A protein surface that mixes aromatic rings with positive charges poses an awkward problem. A binder has to cover the greasy parts while giving any polar groups it buries a substitute for water. The target here, a YdhG-like domain-containing protein from Pedobacter, offers such a site, with tyrosines spread over strands and a helix, and lysines and an arginine in the loops. Nothing was tested at the bench: all structures and effects on binding are computed.

The target sequence: MKTDFVEIFQTIRAGLQPYTANGFTALVNSETNYELWSERKVSFEGRKEAPMYFTSVKILKGYVGFYLMSLYIEPELKAMLHPDLLKLLKGKSCFNIKRMDDTLMAQIDEALAVTFTFYKQKGWV

The starting binder, a nanobody: EVQLVESGGGLVQPGGSLTLSCAASGFTDSIDEMAWYRQAPGKKRELVAGIAPGDYINYADSVKGRFTISRDNAKNSVYLQMNSLRAEDTAVYYCAAETSGSDSADDFDYWGQGTLVTVSS

This is the structural model for those sequences.
Amino acid sequence: MKTDFVEIFQTIRAGLQPYTANGFTALVNSETNYELWSERKVSFEGRKEAPMYFTSVKILKGYVGFYLMSLYIEPELKAMLHPDLLKLLKGKSCFNIKRMDDTLMAQIDEALAVTFTFYKQKGWV
Amino acid sequence: EVQLVESGGGLVQPGGSLTLSCAASGFTDSIDEMAWYRQAPGKKRELVAGIAPGDYINYADSVKGRFTISRDNAKNSVYLQMNSLRAEDTAVYYCAAETSGSDSADDFDYWGQGTLVTVSS
Repeated sequence: MKTDFVEIFQTIRAGLQPYTANGFTALVNSETNYELWSERKVSFEGRKEAPMYFTSVKILKGYVGFYLMSLYIEPELKAMLHPDLLKLLKGKSCFNIKRMDDTLMAQIDEALAVTFTFYKQKGWV
Repeated sequence: EVQLVESGGGLVQPGGSLTLSCAASGFTDSIDEMAWYRQAPGKKRELVAGIAPGDYINYADSVKGRFTISRDNAKNSVYLQMNSLRAEDTAVYYCAAETSGSDSADDFDYWGQGTLVTVSS
């Protein structure tokens, strides 16, 4: 059980890093903020062609924020995520993480896989 | 104290332009989404434009091509450029924000006081 925010951040970041081999680039990569974007310039629904934000992990005041952009875009994807992970969801796309164990990390890994599949299906990566 | 303060409303003729501004202050969480809503007399409050993480932008169909939302993260401010204004754009315009710690997944937790836009010949 991890409760140190730097350890929690590094654990989640390690789960995100392999996605750089799957069409994503870490356009923000610091000690407190790691953001993955697809640089496959995408235009959809009349939007200008631009890199497409995927996910991030950030040290915030009072918790580690884990972001899944897919949940802003397609809220119905929440039905595919583990209920215990969903209990940590605040707002539309930020999970507030204060404690980390292997169970929670496995749930995060599954959510990443679900949302990655969504991005592939849309042609955004 | 958490505040969203709108400015820039006023009276304008049809076909005219206005720029609305919203400045955010006192927030301790990350401000993840900012949006403009409007409410005309006797109508439900409706989304006009929103800007989410990664600069993901949405517009109501009725304003596409005429209104532009933008955000200045250094100033914690959001703007709405309104062009080609029509009488039906007359409403009180509200700034709204959602943070990384918001308790409501389906709504905005923070709202400004509103600024009145009147489009009249």

Numbering is sequential along each chain, with no antibody scheme. Initially, the binder's CDR1 loop meets target Y63, Y67, Y72 and K92, CDR2 lies against target F44, R47, Y53 and the helix, and CDR3 reaches target Y63 and the stretch from K90 to N96. Each mutant is built on the best design so far, the incumbent.

Carrying P to I at position 53 and D to N at position 55, both in CDR2, the complex is predicted to be more stable than the starting one. Isoleucine keeps proline's contact with target Y53 and also reaches Y67, while binder Y56 gains a hydrogen bond to target E45. Position 55 has no lasting contact before or after, so the added packing is a plausible, though unisolated, cause. This mutant becomes the incumbent.

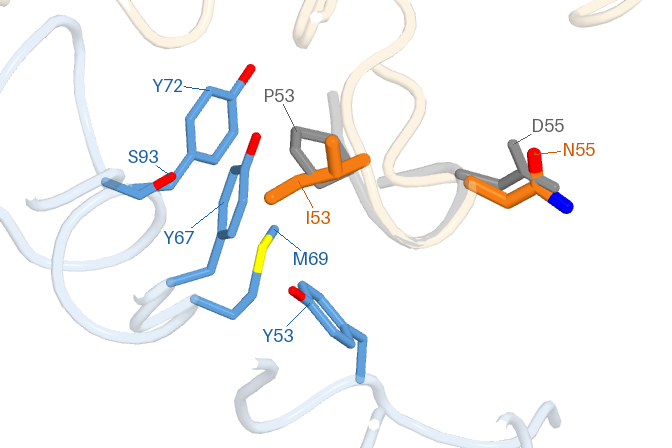
P to I at 53 and D to N at 55, with old side chains gray, new ones orange, and target residues including Y53 and Y67 blue. Each close-up shows one of several predicted models, with close polar atoms joined by dashes; a bond that most other predictions lack is treated as absent in the text.

Against the incumbent, E to D at position 33 with G to R at position 54 is predicted to make a far poorer binder. In CDR1, E33 hydrogen bonds to target Y72 and forms a salt bridge with K92. Aspartate, one carbon shorter, still rests on Y72 but makes neither bond. The new arginine pairs with target E35 and lies against W37 and Y53, yet the mutant is discarded.

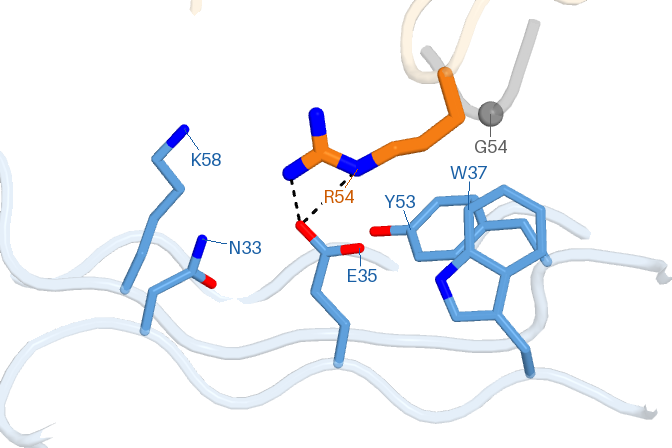
G to R at 54, near target E35, W37 and Y53.

Changing D to F at position 103 and S to I at position 104 produces far looser predicted binding. In the incumbent, these CDR3 residues offer little beyond S104 grazing target G91. The mutant cannot be placed reliably on the target, so contacts do not explain the loss.

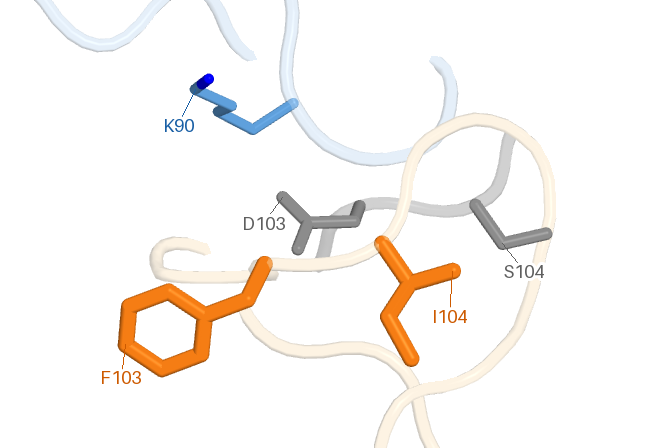
D to F at 103 and S to I at 104, with target K90.

With N to M at position 58 and S to T at position 102, the modelled complex appears less stable than the incumbent. In CDR2, asparagine brushes target R47 and Y72, and methionine only Y72. In CDR3, threonine preserves the backbone hydrogen bond to target G91. Such small differences leave the cause unclear.

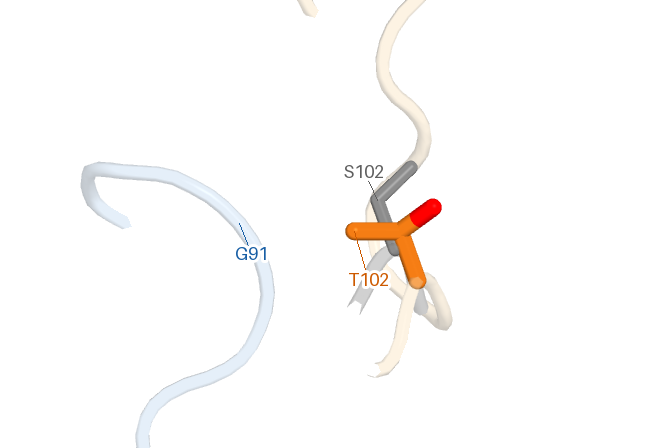
S to T at 102, beside target G91.

E to M at position 98 with S to D at position 102 is predicted to leave a much poorer binder. In CDR3, E98 lies against target G91 and K92, bonding to both the lysine's backbone and its charged tip. Methionine only skims these residues, and binder I57 loses its backbone bond to target R47. Aspartate keeps the bond to target G91, though it may share the blame.

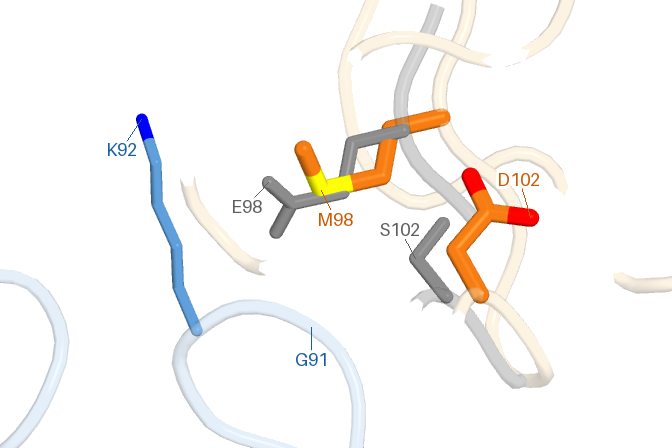
E to M at 98 and S to D at 102, with target G91 and K92.

D to Q at position 32, in CDR1, produces much looser computed binding. Aspartate sits against target Y67 and hydrogen bonds to it, whereas the longer, neutral glutamine bonds to target S93. Binder Y56 and I57 also lose contacts with target R47. New hydrogen bonds apparently do not make up for the original pairing.

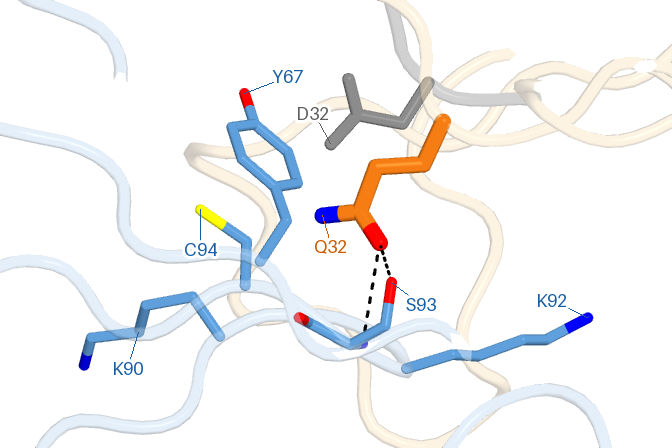
D to Q at 32, near target Y67 and S93.

Carrying E to T at position 33, the complex is predicted to be far less stable. Threonine hardly reaches target Y72, and both the hydrogen bond to it and the salt bridge to K92 disappear. Binder S30 also slips off target L60. Alongside the aspartate mutant, this suggests that glutamate's reach matters.

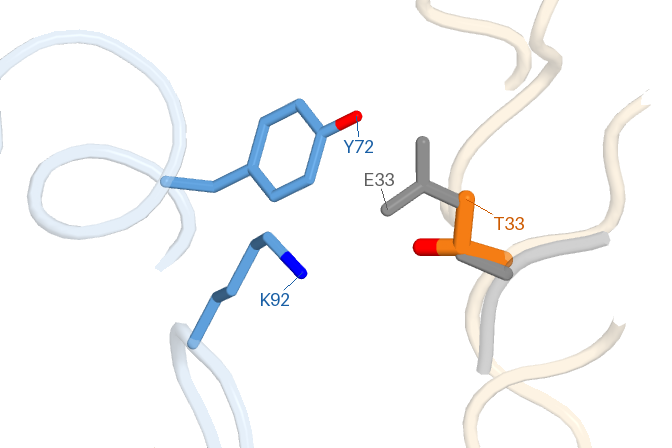
E to T at 33, with target Y72 and K92.

Against the incumbent, E to Y at position 98 is expected to give a poorer binder. The ring lies against target K92 but gives up glutamate's salt bridge, hydrogen bond and contact with G91, while binder S30 loses its packing against target L60. In this setting, the ring's contact seems too little compensation.

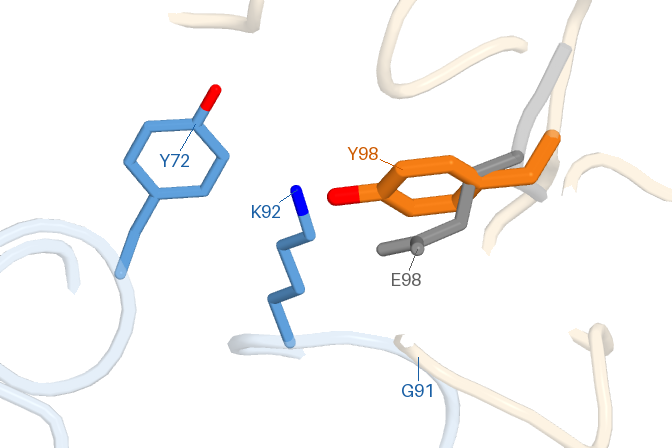
E to Y at 98, near target Y72, G91 and K92.

Y to W at position 56, in CDR2, produces tighter predicted binding. Tyrosine nestles among target F44, R47, M69, Y72 and I73 and hydrogen bonds to E45. Tryptophan trades the R47 and E45 contacts for target M52 and W124, and its larger ring probably fills this hydrophobic patch better. The backbone bond to target R47 shifts from binder I57 to N55, and binder S30 eases away from target L60. This is the new incumbent.

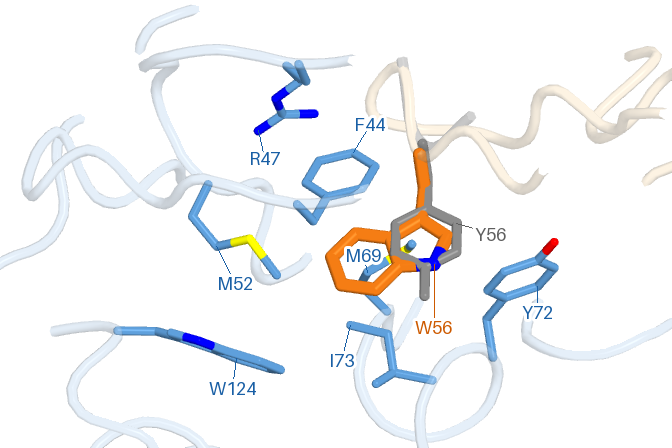
Y to W at 56, among target F44, M52, M69, Y72, I73 and W124.

With E to W at position 33 and N to I at position 55, the modelled complex appears far less stable. No trustworthy structure emerges. Tryptophan cannot reproduce glutamate's salt bridge to target K92, and the result fits the earlier losses at 33, but replacing N55, whose backbone bonds to target R47, may also contribute.

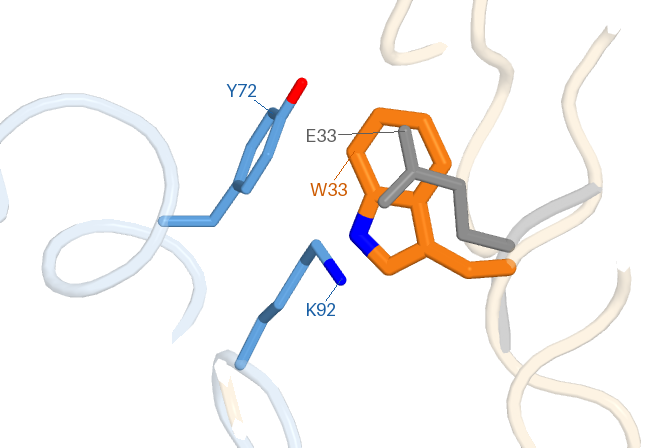
E to W at 33, with target Y72 and K92.

S to W at position 30, in CDR1, is predicted to leave a poorer binder. Serine only grazes target L60 and Y67, while tryptophan settles against K58 and L60. Elsewhere, the bonds to target R47 rearrange and binder E98 stops packing against target G91 and K92. The local gain may come at the expense of the overall fit.

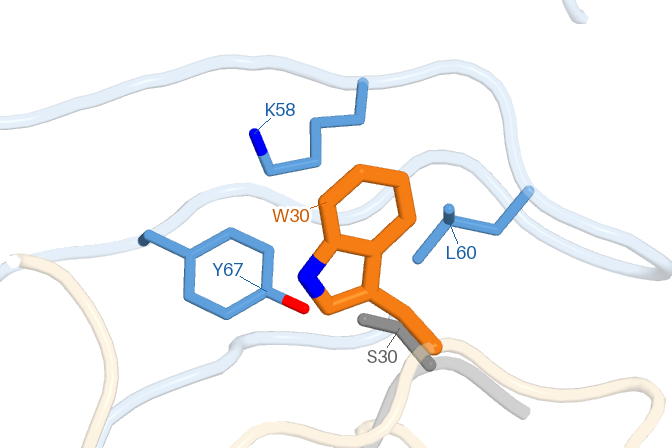
S to W at 30, near target K58, L60 and Y67.

Changing D to I at position 29 and D to G at position 103 produces far looser predicted binding. In this incumbent, D29 hydrogen bonds to target Y63 and D103 forms a salt bridge with target K90. Neither new side chain can do likewise, but the mutant's placement is uncertain and the two effects cannot be separated.

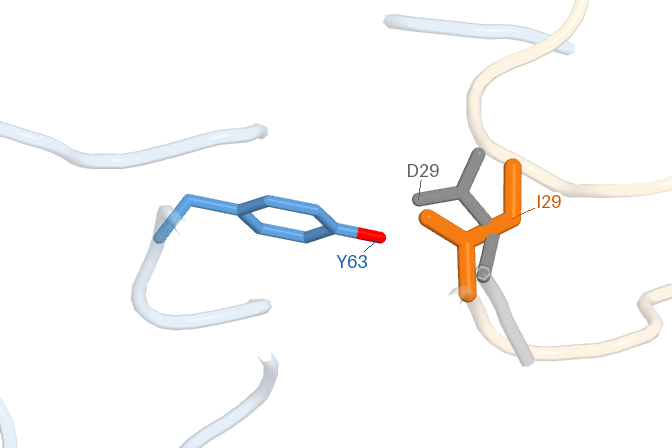
D to I at 29, beside target Y63.

Carrying D to V at position 32 and I to L at position 53, the complex is computed to be much less stable. Both changes take something from target Y67: valine touches it without a hydrogen bond, and leucine retains only target Y53. Binder S100 picks up packing and a hydrogen bond with Y67, apparently not enough to compensate.

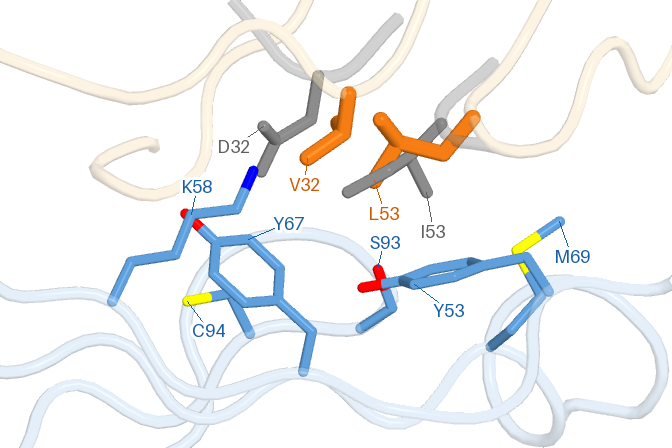
D to V at 32 and I to L at 53, near target Y53 and Y67.

Y to L at position 59 with D to Y at position 106 is predicted to leave binding about the same. These positions, in CDR2 and CDR3, make no persistent target contact before or after, which probably explains the indifference. The incumbent stays.

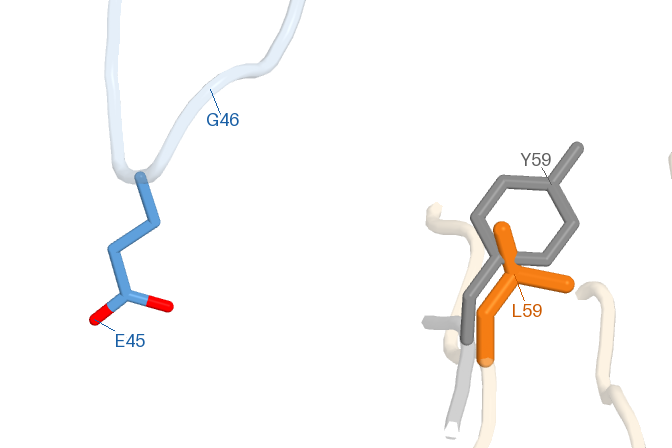
Y to L at 59, with target E45 and G46.

E to Y at position 98 with G to S at position 101, both in CDR3, produces tighter predicted binding, and both changes are kept. Tyrosine gives up glutamate's polar bonds but this time lies against both target G91 and K92. Serine rests on target Y63, replacing glycine's backbone hydrogen bond, and binder N55 loses its bond to target R47. Since Y98 alone fared worse earlier, the difference could lie in S101, in the W56 now present, or in their combination.

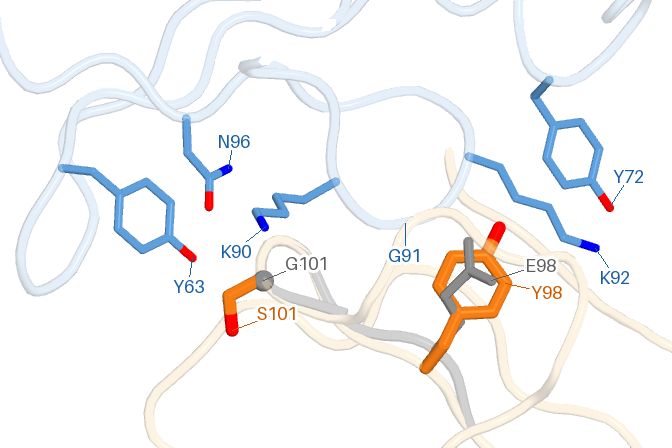
E to Y at 98 and G to S at 101, near target Y63, G91 and K92.

That mutant is the best design overall, predicted to bind far better than the start. It carries I53, N55, W56, Y98 and S101.

Its sequence: EVQLVESGGGLVQPGGSLTLSCAASGFTDSIDEMAWYRQAPGKKRELVAGIAIGNWINYADSVKGRFTISRDNAKNSVYLQMNSLRAEDTAVYYCAAYTSSSDSADDFDYWGQGTLVTVSS

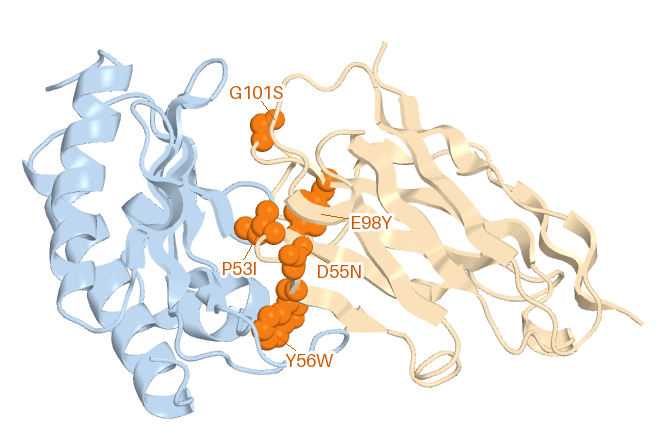
The final complex, with the target pale blue, the binder pale orange and the changed side chains as orange spheres.

For this target, the predictions favor hydrophobic packing from CDR2 and precisely sized acids in CDR1. The clearest gain is tryptophan at binder position 56, against target F44, M52, W124 and the helix. Isoleucine at 53, spanning target Y53, Y67 and M69, also looks useful, though it was never tested alone. Aspartate is favored at 32 for target Y67, and glutamate at 33 for target Y72, even though its salt bridge is absent from the final model. Aspartate at 29, facing target Y63, has weaker support.

In CDR3, the favored arrangement is tyrosine at 98 together with serines at 100 to 102, lying along target Y63, G91, K92, C94 and N96. The predictions discourage shortening or neutralizing the CDR1 acids, adding tryptophan at 30, and making 103 and 104 both hydrophobic. Extra bulk seems to pay only where it fits without unsettling the rest of the interface.